Biochemist: The target is a plant bHLH transcription factor ACT-like domain-containing protein from Pentapetalae.

Target sequence: MASKLQKRMTLRRKLHVLKTLTNSKSEVKVEKVGEEFLVRVTCKKGQDVLVSILEAFEEMGLNVLQARVSCNYFLNIEAIVKAQDQGIDVREITQAVHKAIGKQDGEGTQIL

Starting antibody Fv, numbered sequentially along each chain: VH: QVQLVQSGAEVKKPGSSVKVSCKASGYTSTYYPMHWVRQAPGQGLEWMGWINIEKGITQYNEKFKGRVTITADKSTSTAYMELSSLRSEDTAVYYCARFGNRESYWGQGTTVTVSS VL: DIQMTQSPSSLSASVGDRVTITCKASQNIYIYVAWYQQKPGKAPKSLISSASRLNSGVPSRFSGSGSGTDFTLTISSLQPEDFATYFCQQYFNSPTTFGQGTKVEIK

Co-folded model of the target and the binder:
């Protein structure tokens, strides 16, 4: 099953997935473009990972302007979001998205 | 649940200042600022400014810049709005509010009457 | 600043009527509109967020629709407690701005 799906990946996505696997973690990239944030996420597929990320945006007062989501070998999200006058920065968004992914994976909650 | 409780009504003379408080309880989010909005009798809602209580960052409506000062006390989760050089046209109900993507919460309002 | 233009400014209606209030934004605000109900002497009450999300405890006769610049609040069957003033609000850009209000009166 997994090997057949890998044949359908583009070269660029294949290189991105390999980088993510090398780190054993999700990849989250956030950049500020003018008054907007470009949020790129690649992570393991999970039943409610997308929902958790969208809930994190909502809790942060981030308005989603555009979103592109694909679920091939991994969950890939590219979103453009805009803060409602809250002084949110790139580091805060990055941290919140990682936390949202960790909730679904259980990684943060299983370490005592 | 968020609850916003404001200080009581005030009667002021022209040229004086007023400081209205807004105490938040159940307030857990550091990302949503506290807004101040006023409403003159029979008029619409007018945004005055906001403060992020945790960061102390503010933004003011240009109309009020120089007359309005918004501050906060993190330890009591209380925001303050001070309006100086009061005029009769500043007679209004002043609200604090928290605007969220899901729900908005409003204080009960503080009536400020400016009369000689 | 993004201007929000409501229409009508007032309307008269009977219990059971379908009421439609519109709000137009001066630029694209996607779905970032809220609707409020306000009764005399009271703070505004939140009805709708994100153009169409019905807030907790709000009766299902209220609904919102629209995206971009044109937004609508609908009351499917007006009740006695619905006679009030209604406001739209954009929260896409700072400063947040409000429509001028629509007063819904008993016929």
């Amino acid at each position: 099953m997994a090997s057949k799906l890998q044949k359908r990946m583009t070269l660029r996505r294949k290189l991105h997935v390999l980088k993510t696997l090398t780190n054993s973690k999700s990849e989250v990239k956030v950049e500020k473009v003018g008054e907007e944030f470009l949020v790129r996420v690649t992570c393991k597929k999970g039943q409610d990972v997308l929902v958790s990320i969208l809930e994190a945006f909502e809790e942060m007062g981030l308005n989603v302007l555009q979103a592109r989501v694909s679920c091939n070998y991994f969950l890939n999200i590219e979103a453009i979001v805009k803060a409602q006058d809250q002084g949110i920065d790139v580091r805060e968004i990055t941290q919140a998205v990682h936390k949202a992914i960790g909730k679904q994976d259980g990684e943060g909650t299983q370490i005592l | 649940q968020v609850q916003l409780v404001q200080s009581g009504a005030e009667v002021k003379k022209p040229g004086s200042s007023v400081k209205v408080s807004c105490k938040a309880s159940g307030y857990t989010s550091t990302y949503y600022p506290m807004h101040w909005v006023r409403q003159a009798p029979g008029q619409g809602l007018e945004w005055m400014g906001w403060i992020n209580i945790e960061k102390g960052i503010t933004q003011y409506n240009e109309k009020f810049k120089g007359r309005v000062t918004i501050t906060a006390d993190k330890s009591t989760s209380t925001a303050y709005m001070e309006l100086s050089s009061l005029r009769s046209e500043d007679t209004a109900v002043y609200y604090c509010a928290r605007f969220g993507n899901r729900e908005s919460y409003w204080g009960q309002g503080t009536t400020v009457t400016v009369s000689s | 600043d993004i201007q929000m233009t409501q229409s009508p400014s007032s309307l008269s209606a009977s219990v059971g009527d379908r009421v439609t209030i519109t709000c137009k934004a001066s630029q694209n605000i996607y779905i970032y509109v809220a609707w409020y109900q306000q009764k005399p002497g009271k703070a505004p009450k939140s009805l709708i967020s994100s153009a169409s999300r019905l807030n907790s405890g709000v009766p299902s006769r209220f609904s919102g629709s629209g995206s971009g610049t044109d937004f609508t609040l609908t009351i499917s069957s007006l009740q006695p407690e619905d006679f009030a003033t209604y406001f739209c609000q954009q929260y896409f850009n700072s400063p947040t701005t409000f429509g001028q209000g629509t007063k819904v009166e008993i016929k």

Structural biologist: Every structure and binding verdict here is a computed prediction, not a measurement.

Biochemist: Is VH F99G with VL N93Q bad news for binding?

Structural biologist: Yes, predicted binding suffers badly, and no reliable complex emerges. VH Phe99 only grazes target Gln84, while VL Asn93 hydrogen-bonds to target Lys82. Replacing a ring with flexible glycine may unsettle CDR-H3, but neither change is tested alone. The starting design stays.

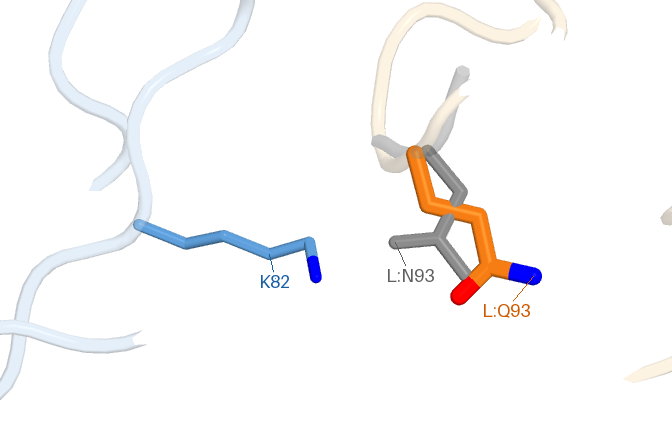
VL N93Q beside target Lys82, with the old side chain gray, the new one orange and target residues blue. Dashes in these pictures mark polar contacts in a single prediction; the text counts only contacts that most of the models share.

Biochemist: Is VH W50R/F99A/R102Y worth pursuing?

Structural biologist: No, it is predicted to bind far worse. Beforehand, VH Trp50 rests against target Asp85 and VH Arg102 against target Glu58. The variant cannot be placed with confidence. Losing VH Phe99 again hints at a structural role for that ring, though the other changes could be responsible.

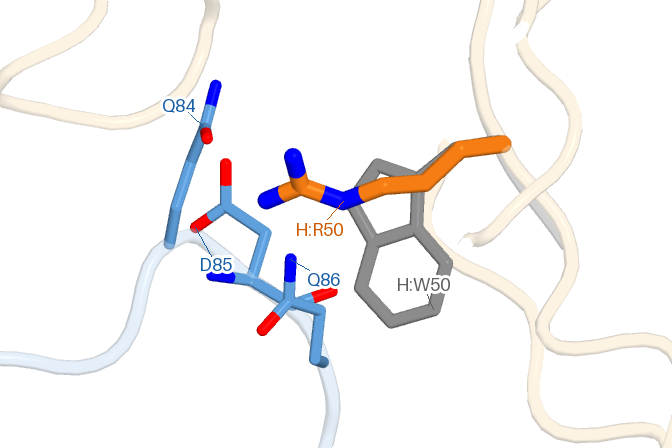
VH W50R, laid onto the earlier design's pose, near target Gln84, Asp85 and Gln86.

Biochemist: Is VL F92Q/N93D a gain-of-affinity change?

Structural biologist: Yes, predicted affinity improves, making this the running best. In CDR-L3, Phe92 lies against target Leu65 and Lys82, whereas glutamine hydrogen-bonds to target Asn63. VL Asp93 turns a hydrogen bond with target Lys82 into a salt bridge. Together they seem to match this patch's polarity and charge better.

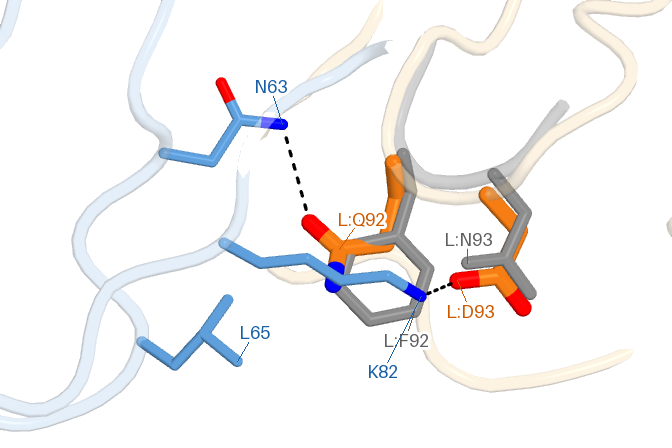
VL F92Q/N93D with target Asn63, Leu65 and Lys82.

Biochemist: Does VH W50F/R102N spell trouble for binding?

Structural biologist: Yes, modelled binding weakens, so it is dropped. The smaller ring at VH 50 loses tryptophan's contacts with target Asp85 and Gln86. VH Asn102 still reaches target Glu58, but with a hydrogen bond in place of arginine's salt bridge. Either loss could matter.

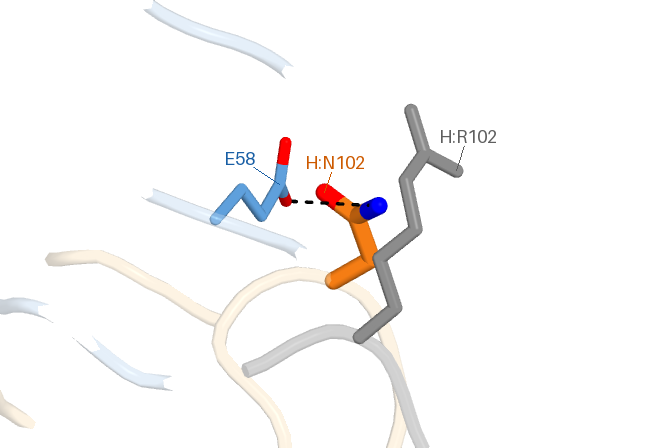
VH R102N beside target Glu58.

Biochemist: Is VH G100S with VL Y32F worth taking further?

Structural biologist: No, it is expected to bind worse. Without its hydroxyl, VL residue 32 in CDR-L1 loses the hydrogen bond to target Val64's backbone. VH residue 100 makes no lasting contact either way. Nearby, VH Asn101 gains a bond to target Leu62's backbone, while VH Arg102 loses its packing against target Glu58. The missing hydroxyl is a plausible but unproven cause.

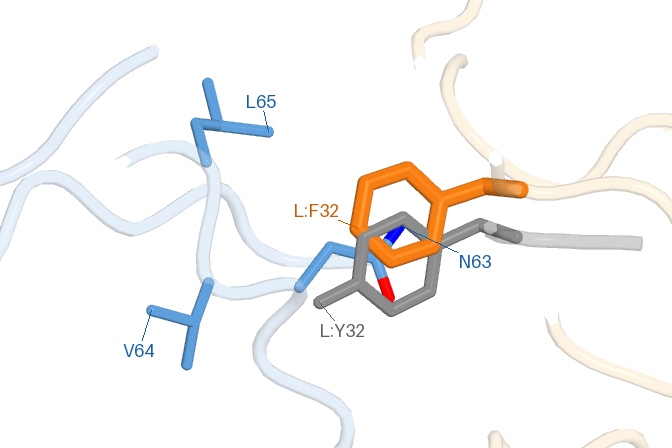
VL Y32F with target Asn63, Val64 and Leu65.

Biochemist: Does VH Y31W with VL S94K raise affinity?

Structural biologist: No, predicted affinity is about unchanged, and the running best stands. Tryptophan in CDR-H1 covers target Met60, Ile88 and Glu92 just as tyrosine does, suggesting either ring suits this partly hydrophobic patch. VL Lys94 meets target Asp85 without forming a salt bridge, and VL Arg53 loses its bridge to target Glu58.

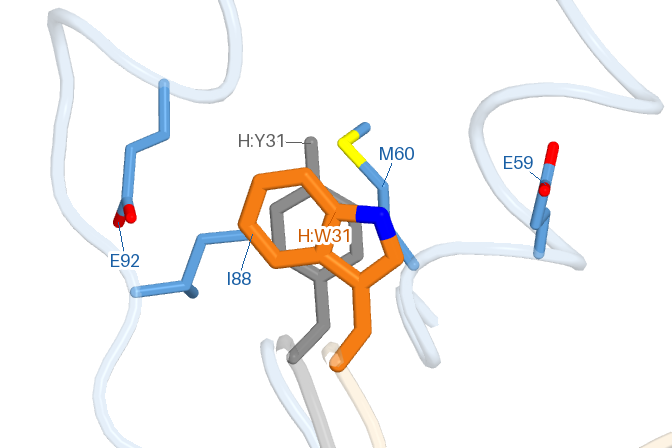
VH Y31W with target Met60, Ile88 and Glu92.

Biochemist: Frankly, is VH Y32P/N52E/I57V bad news?

Structural biologist: Yes, predicted binding falls sharply, leaving no trustworthy pose. VH Tyr32 hydrogen-bonds to the backbone of target Glu58 and Gly61, while VH Asn52 and Ile57 have no consistent partners. Proline may distort CDR-H1, or the new glutamate may be repelled by this acidic surface.

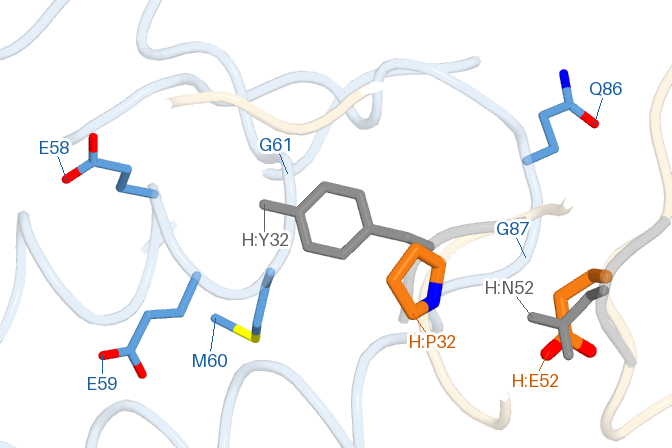
VH Y32P/N52E, laid onto the earlier design's pose, near target Glu58, Gly61, Gln86 and Gly87.

Biochemist: Is VH Y31M/K55Q worth pursuing?

Structural biologist: No, it is predicted to bind far worse and gives no dependable complex. It removes the ring lying on target Met60 and Ile88, plus the CDR-H2 lysine that bridges to target Glu92 and bonds to target Gly87's backbone. One or both probably anchor this edge.

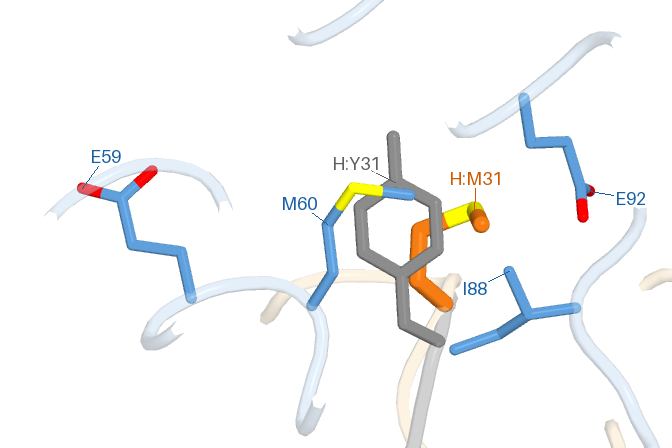
VH Y31M with target Met60, Ile88 and Glu92.

Biochemist: Is VH Y32M with VL D93Q a gain-of-affinity change?

Structural biologist: No, affinity is predicted to stay about level. VH Met32 gives up tyrosine's bonds to the target backbone, VL Gln93 merely brushes target Lys82 where aspartate forms a salt bridge, and VH Arg102 loses its packing against target Glu58. The contacts don't explain why this costs so little. Neither change is kept.

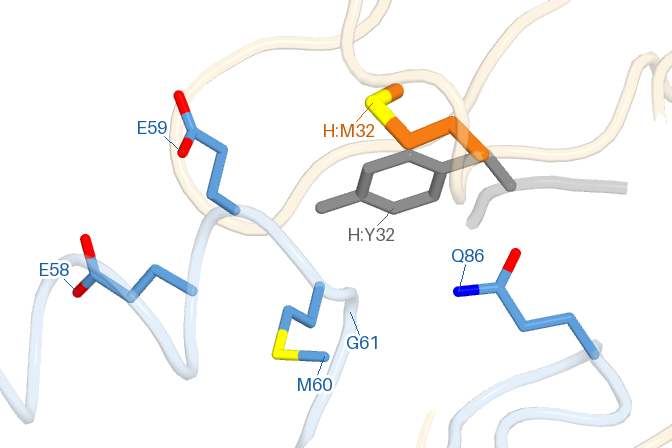
VH Y32M with target Glu58, Glu59 and Gly61.

Biochemist: Is VH Y32M/N101S bad news for binding?

Structural biologist: No, the prediction is neutral, so the running best stands. VH Ser101 keeps asparagine's packing and backbone bond with target Glu58 but loses its bond to target Gln84. VH Met32 only skims target Glu59. Tyrosine at VH 32 again looks dispensable.

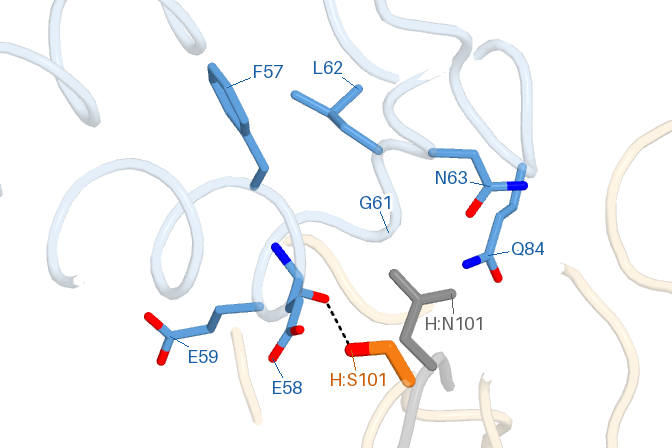
VH N101S with target Glu58, Gly61, Leu62 and Gln84.

Biochemist: Does VL Q92F/D93K deserve following up?

Structural biologist: No, it is predicted to bind far worse. VL Phe92 trades the hydrogen bond to target Asn63 for contact with target Leu65 and Lys82. VL Lys93 puts a positive charge against that same lysine, so repulsion probably replaces the salt bridge's attraction.

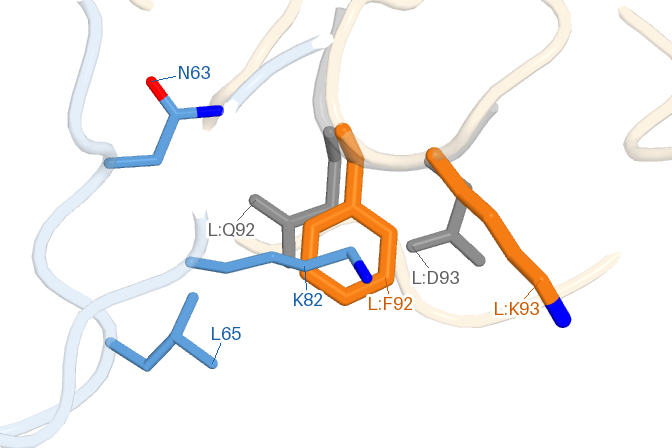
VL Q92F/D93K with target Asn63, Leu65 and Lys82.

Biochemist: Does VH P33A/W50N bring a gain in affinity?

Structural biologist: Yes, computed affinity improves, and this becomes the running best. Unlike proline, VH Ala33 has a backbone NH to donate, and its backbone now hydrogen-bonds to target Asp85. VH Asn50 surrenders most of tryptophan's contact with target Asp85 and Gln86. The new bond may outweigh that loss, though the changes aren't separated.

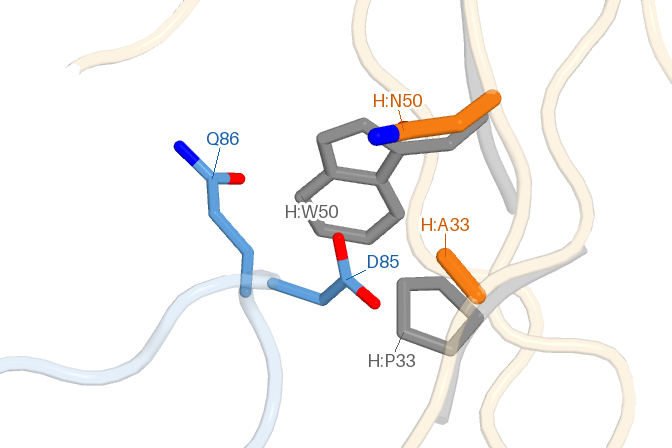
VH P33A/W50N with target Asp85 and Gln86.

Biochemist: Does VH Y32R/N50I/G100A hurt binding?

Structural biologist: Yes, predicted binding suffers. VH Arg32 loses tyrosine's hold on target Glu58 through Gly61, VH Ile50 leans on target Gln84, and VH Ala100 finds no regular partner. Target Asp85 gains a hydrogen bond from VH Asn52 but loses those from VH Ala33 and His35, possibly a poor exchange.

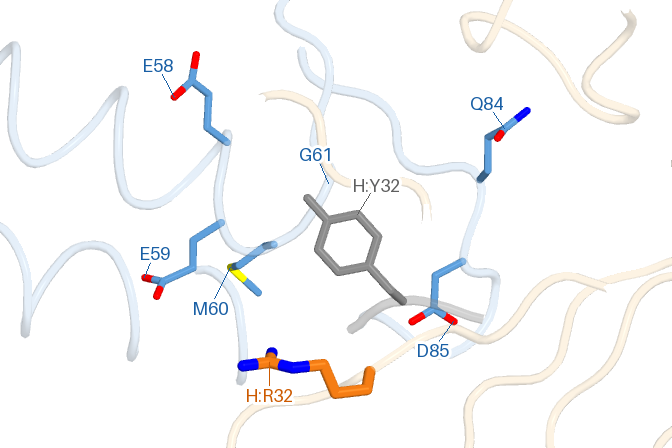
VH Y32R with target Glu58 through Gly61, Gln84 and Asp85.

Biochemist: Is VL Q92F/D93N worth pursuing?

Structural biologist: No, restoring these starting residues weakens modelled binding. VL Gln92's hydrogen bonds to target Asn63 and Lys82 go, and the salt bridge from VL 93 reverts to a hydrogen bond. New VH contacts with target Gln84 and Asn63 apparently don't compensate, so the glutamine and aspartate stay.

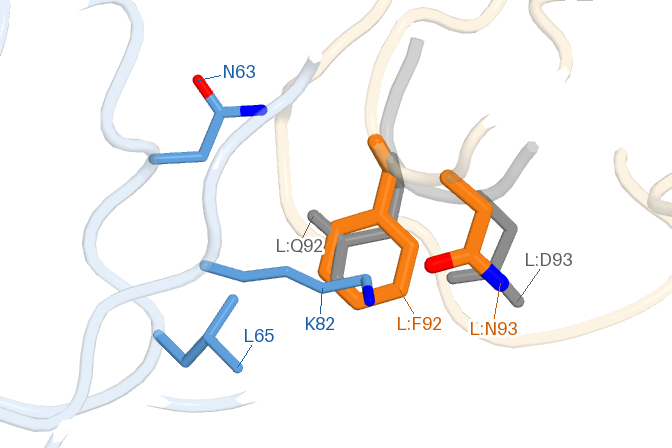
VL Q92F/D93N with target Asn63, Leu65 and Lys82.

Biochemist: Does VH Q59T/G100Q improve affinity?

Structural biologist: No, expected affinity is much the same, and neither change is kept. The shorter VH Thr59 retains only slight contact with target Gln86, and VH Gln100 doesn't settle against the target. Both side chains look peripheral.

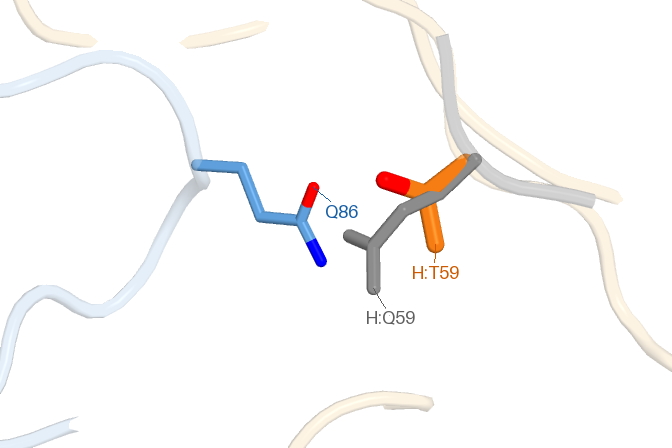
VH Q59T beside target Gln86.

Biochemist: Is VH Y32Q/N101I with VL Y91H bad news for binding?

Structural biologist: No, good news: predicted binding rises, giving a new running best. VH Ile101 exchanges a hydrogen bond to target Gln84 for broader packing across target Glu58, Gly61, Leu62 and Gln84. VL His91 keeps its backbone bond to target Asn63 and adds hydrogen bonds to target Asp85 and Gln84's backbone. VH Gln32 makes only glancing contacts, while VH Ser29 gains a bond to target Glu59's backbone. The gains plausibly outweigh losing VH Tyr32.

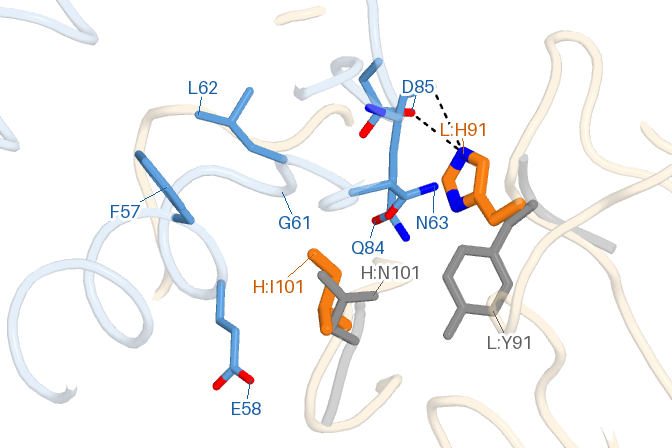
VH N101I and VL Y91H with target Glu58, Leu62, Asn63, Gln84 and Asp85.

Biochemist: Is VH I101N with VL Q92F worth taking forward?

Structural biologist: No, it is predicted to bind worse. VH Asn101 swaps isoleucine's packing for a hydrogen bond to target Gln84, and VL Phe92 forfeits the bonds to target Asn63 and Lys82. VH Ala33 also loses its bond to target Asp85, and VL His91 its bond to target Gln84, suggesting these contacts support one another.

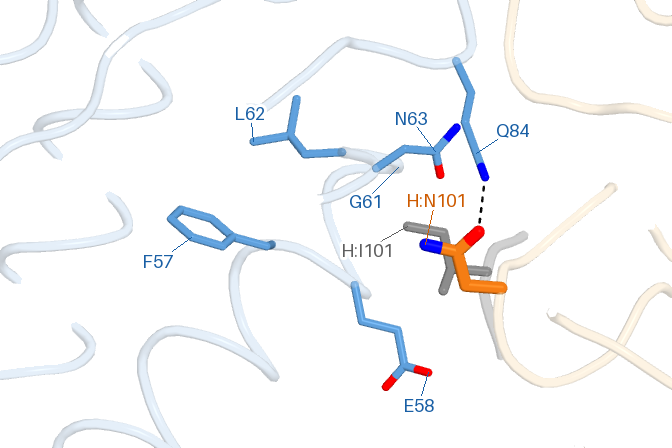
VH I101N with target Glu58, Gly61, Leu62 and Gln84.

Biochemist: Which design is best overall?

Structural biologist: The one carrying VH Y32Q/P33A/W50N/N101I and VL Y91H/F92Q/N93D. It is predicted to bind far better than the start, with a confidently modelled interface.

Its sequence: VH: QVQLVQSGAEVKKPGSSVKVSCKASGYTSTYQAMHWVRQAPGQGLEWMGNINIEKGITQYNEKFKGRVTITADKSTSTAYMELSSLRSEDTAVYYCARFGIRESYWGQGTTVTVSS VL: DIQMTQSPSSLSASVGDRVTITCKASQNIYIYVAWYQQKPGKAPKSLISSASRLNSGVPSRFSGSGSGTDFTLTISSLQPEDFATYFCQQHQDSPTTFGQGTKVEIK

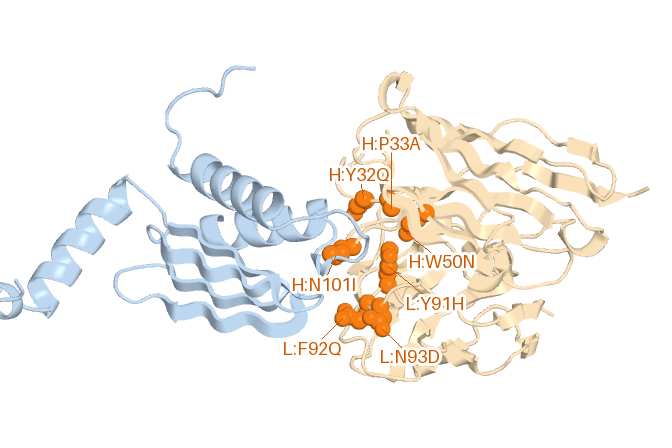
The final complex, with the target pale blue, the binder pale orange and side chains that differ from the start as orange spheres.

Biochemist: So what does this target want from a binder?

Structural biologist: The predictions favor polar partners in CDR-L3: glutamine at VL 92 for target Asn63, aspartate at VL 93 for target Lys82, and histidine at VL 91 for target Gln84 and Asp85. That target aspartate also takes hydrogen bonds from VH His35 and the backbone of VH Ala33.

For packing, they favor an aromatic ring at VH 31 over target Met60 and Ile88, isoleucine at VH 101 beside target Gly61 and Leu62, and tyrosines at VL 30 and 32 along target Asn63 to Leu65. Positive charges meet the acidic patches, with VH Lys55 facing target Asp89 and Glu92, and VH Arg102 and VL Arg53 facing target Glu58.

They argue against lysine opposite target Lys82, phenylalanine at VL 32 or 92, shrinking VH Phe99, and removing VH Tyr31 and Lys55 together. VH 32 tolerates methionine or glutamine, but variants with proline or arginine there fare worse. Because every step combines changes, each single-residue preference remains an inference.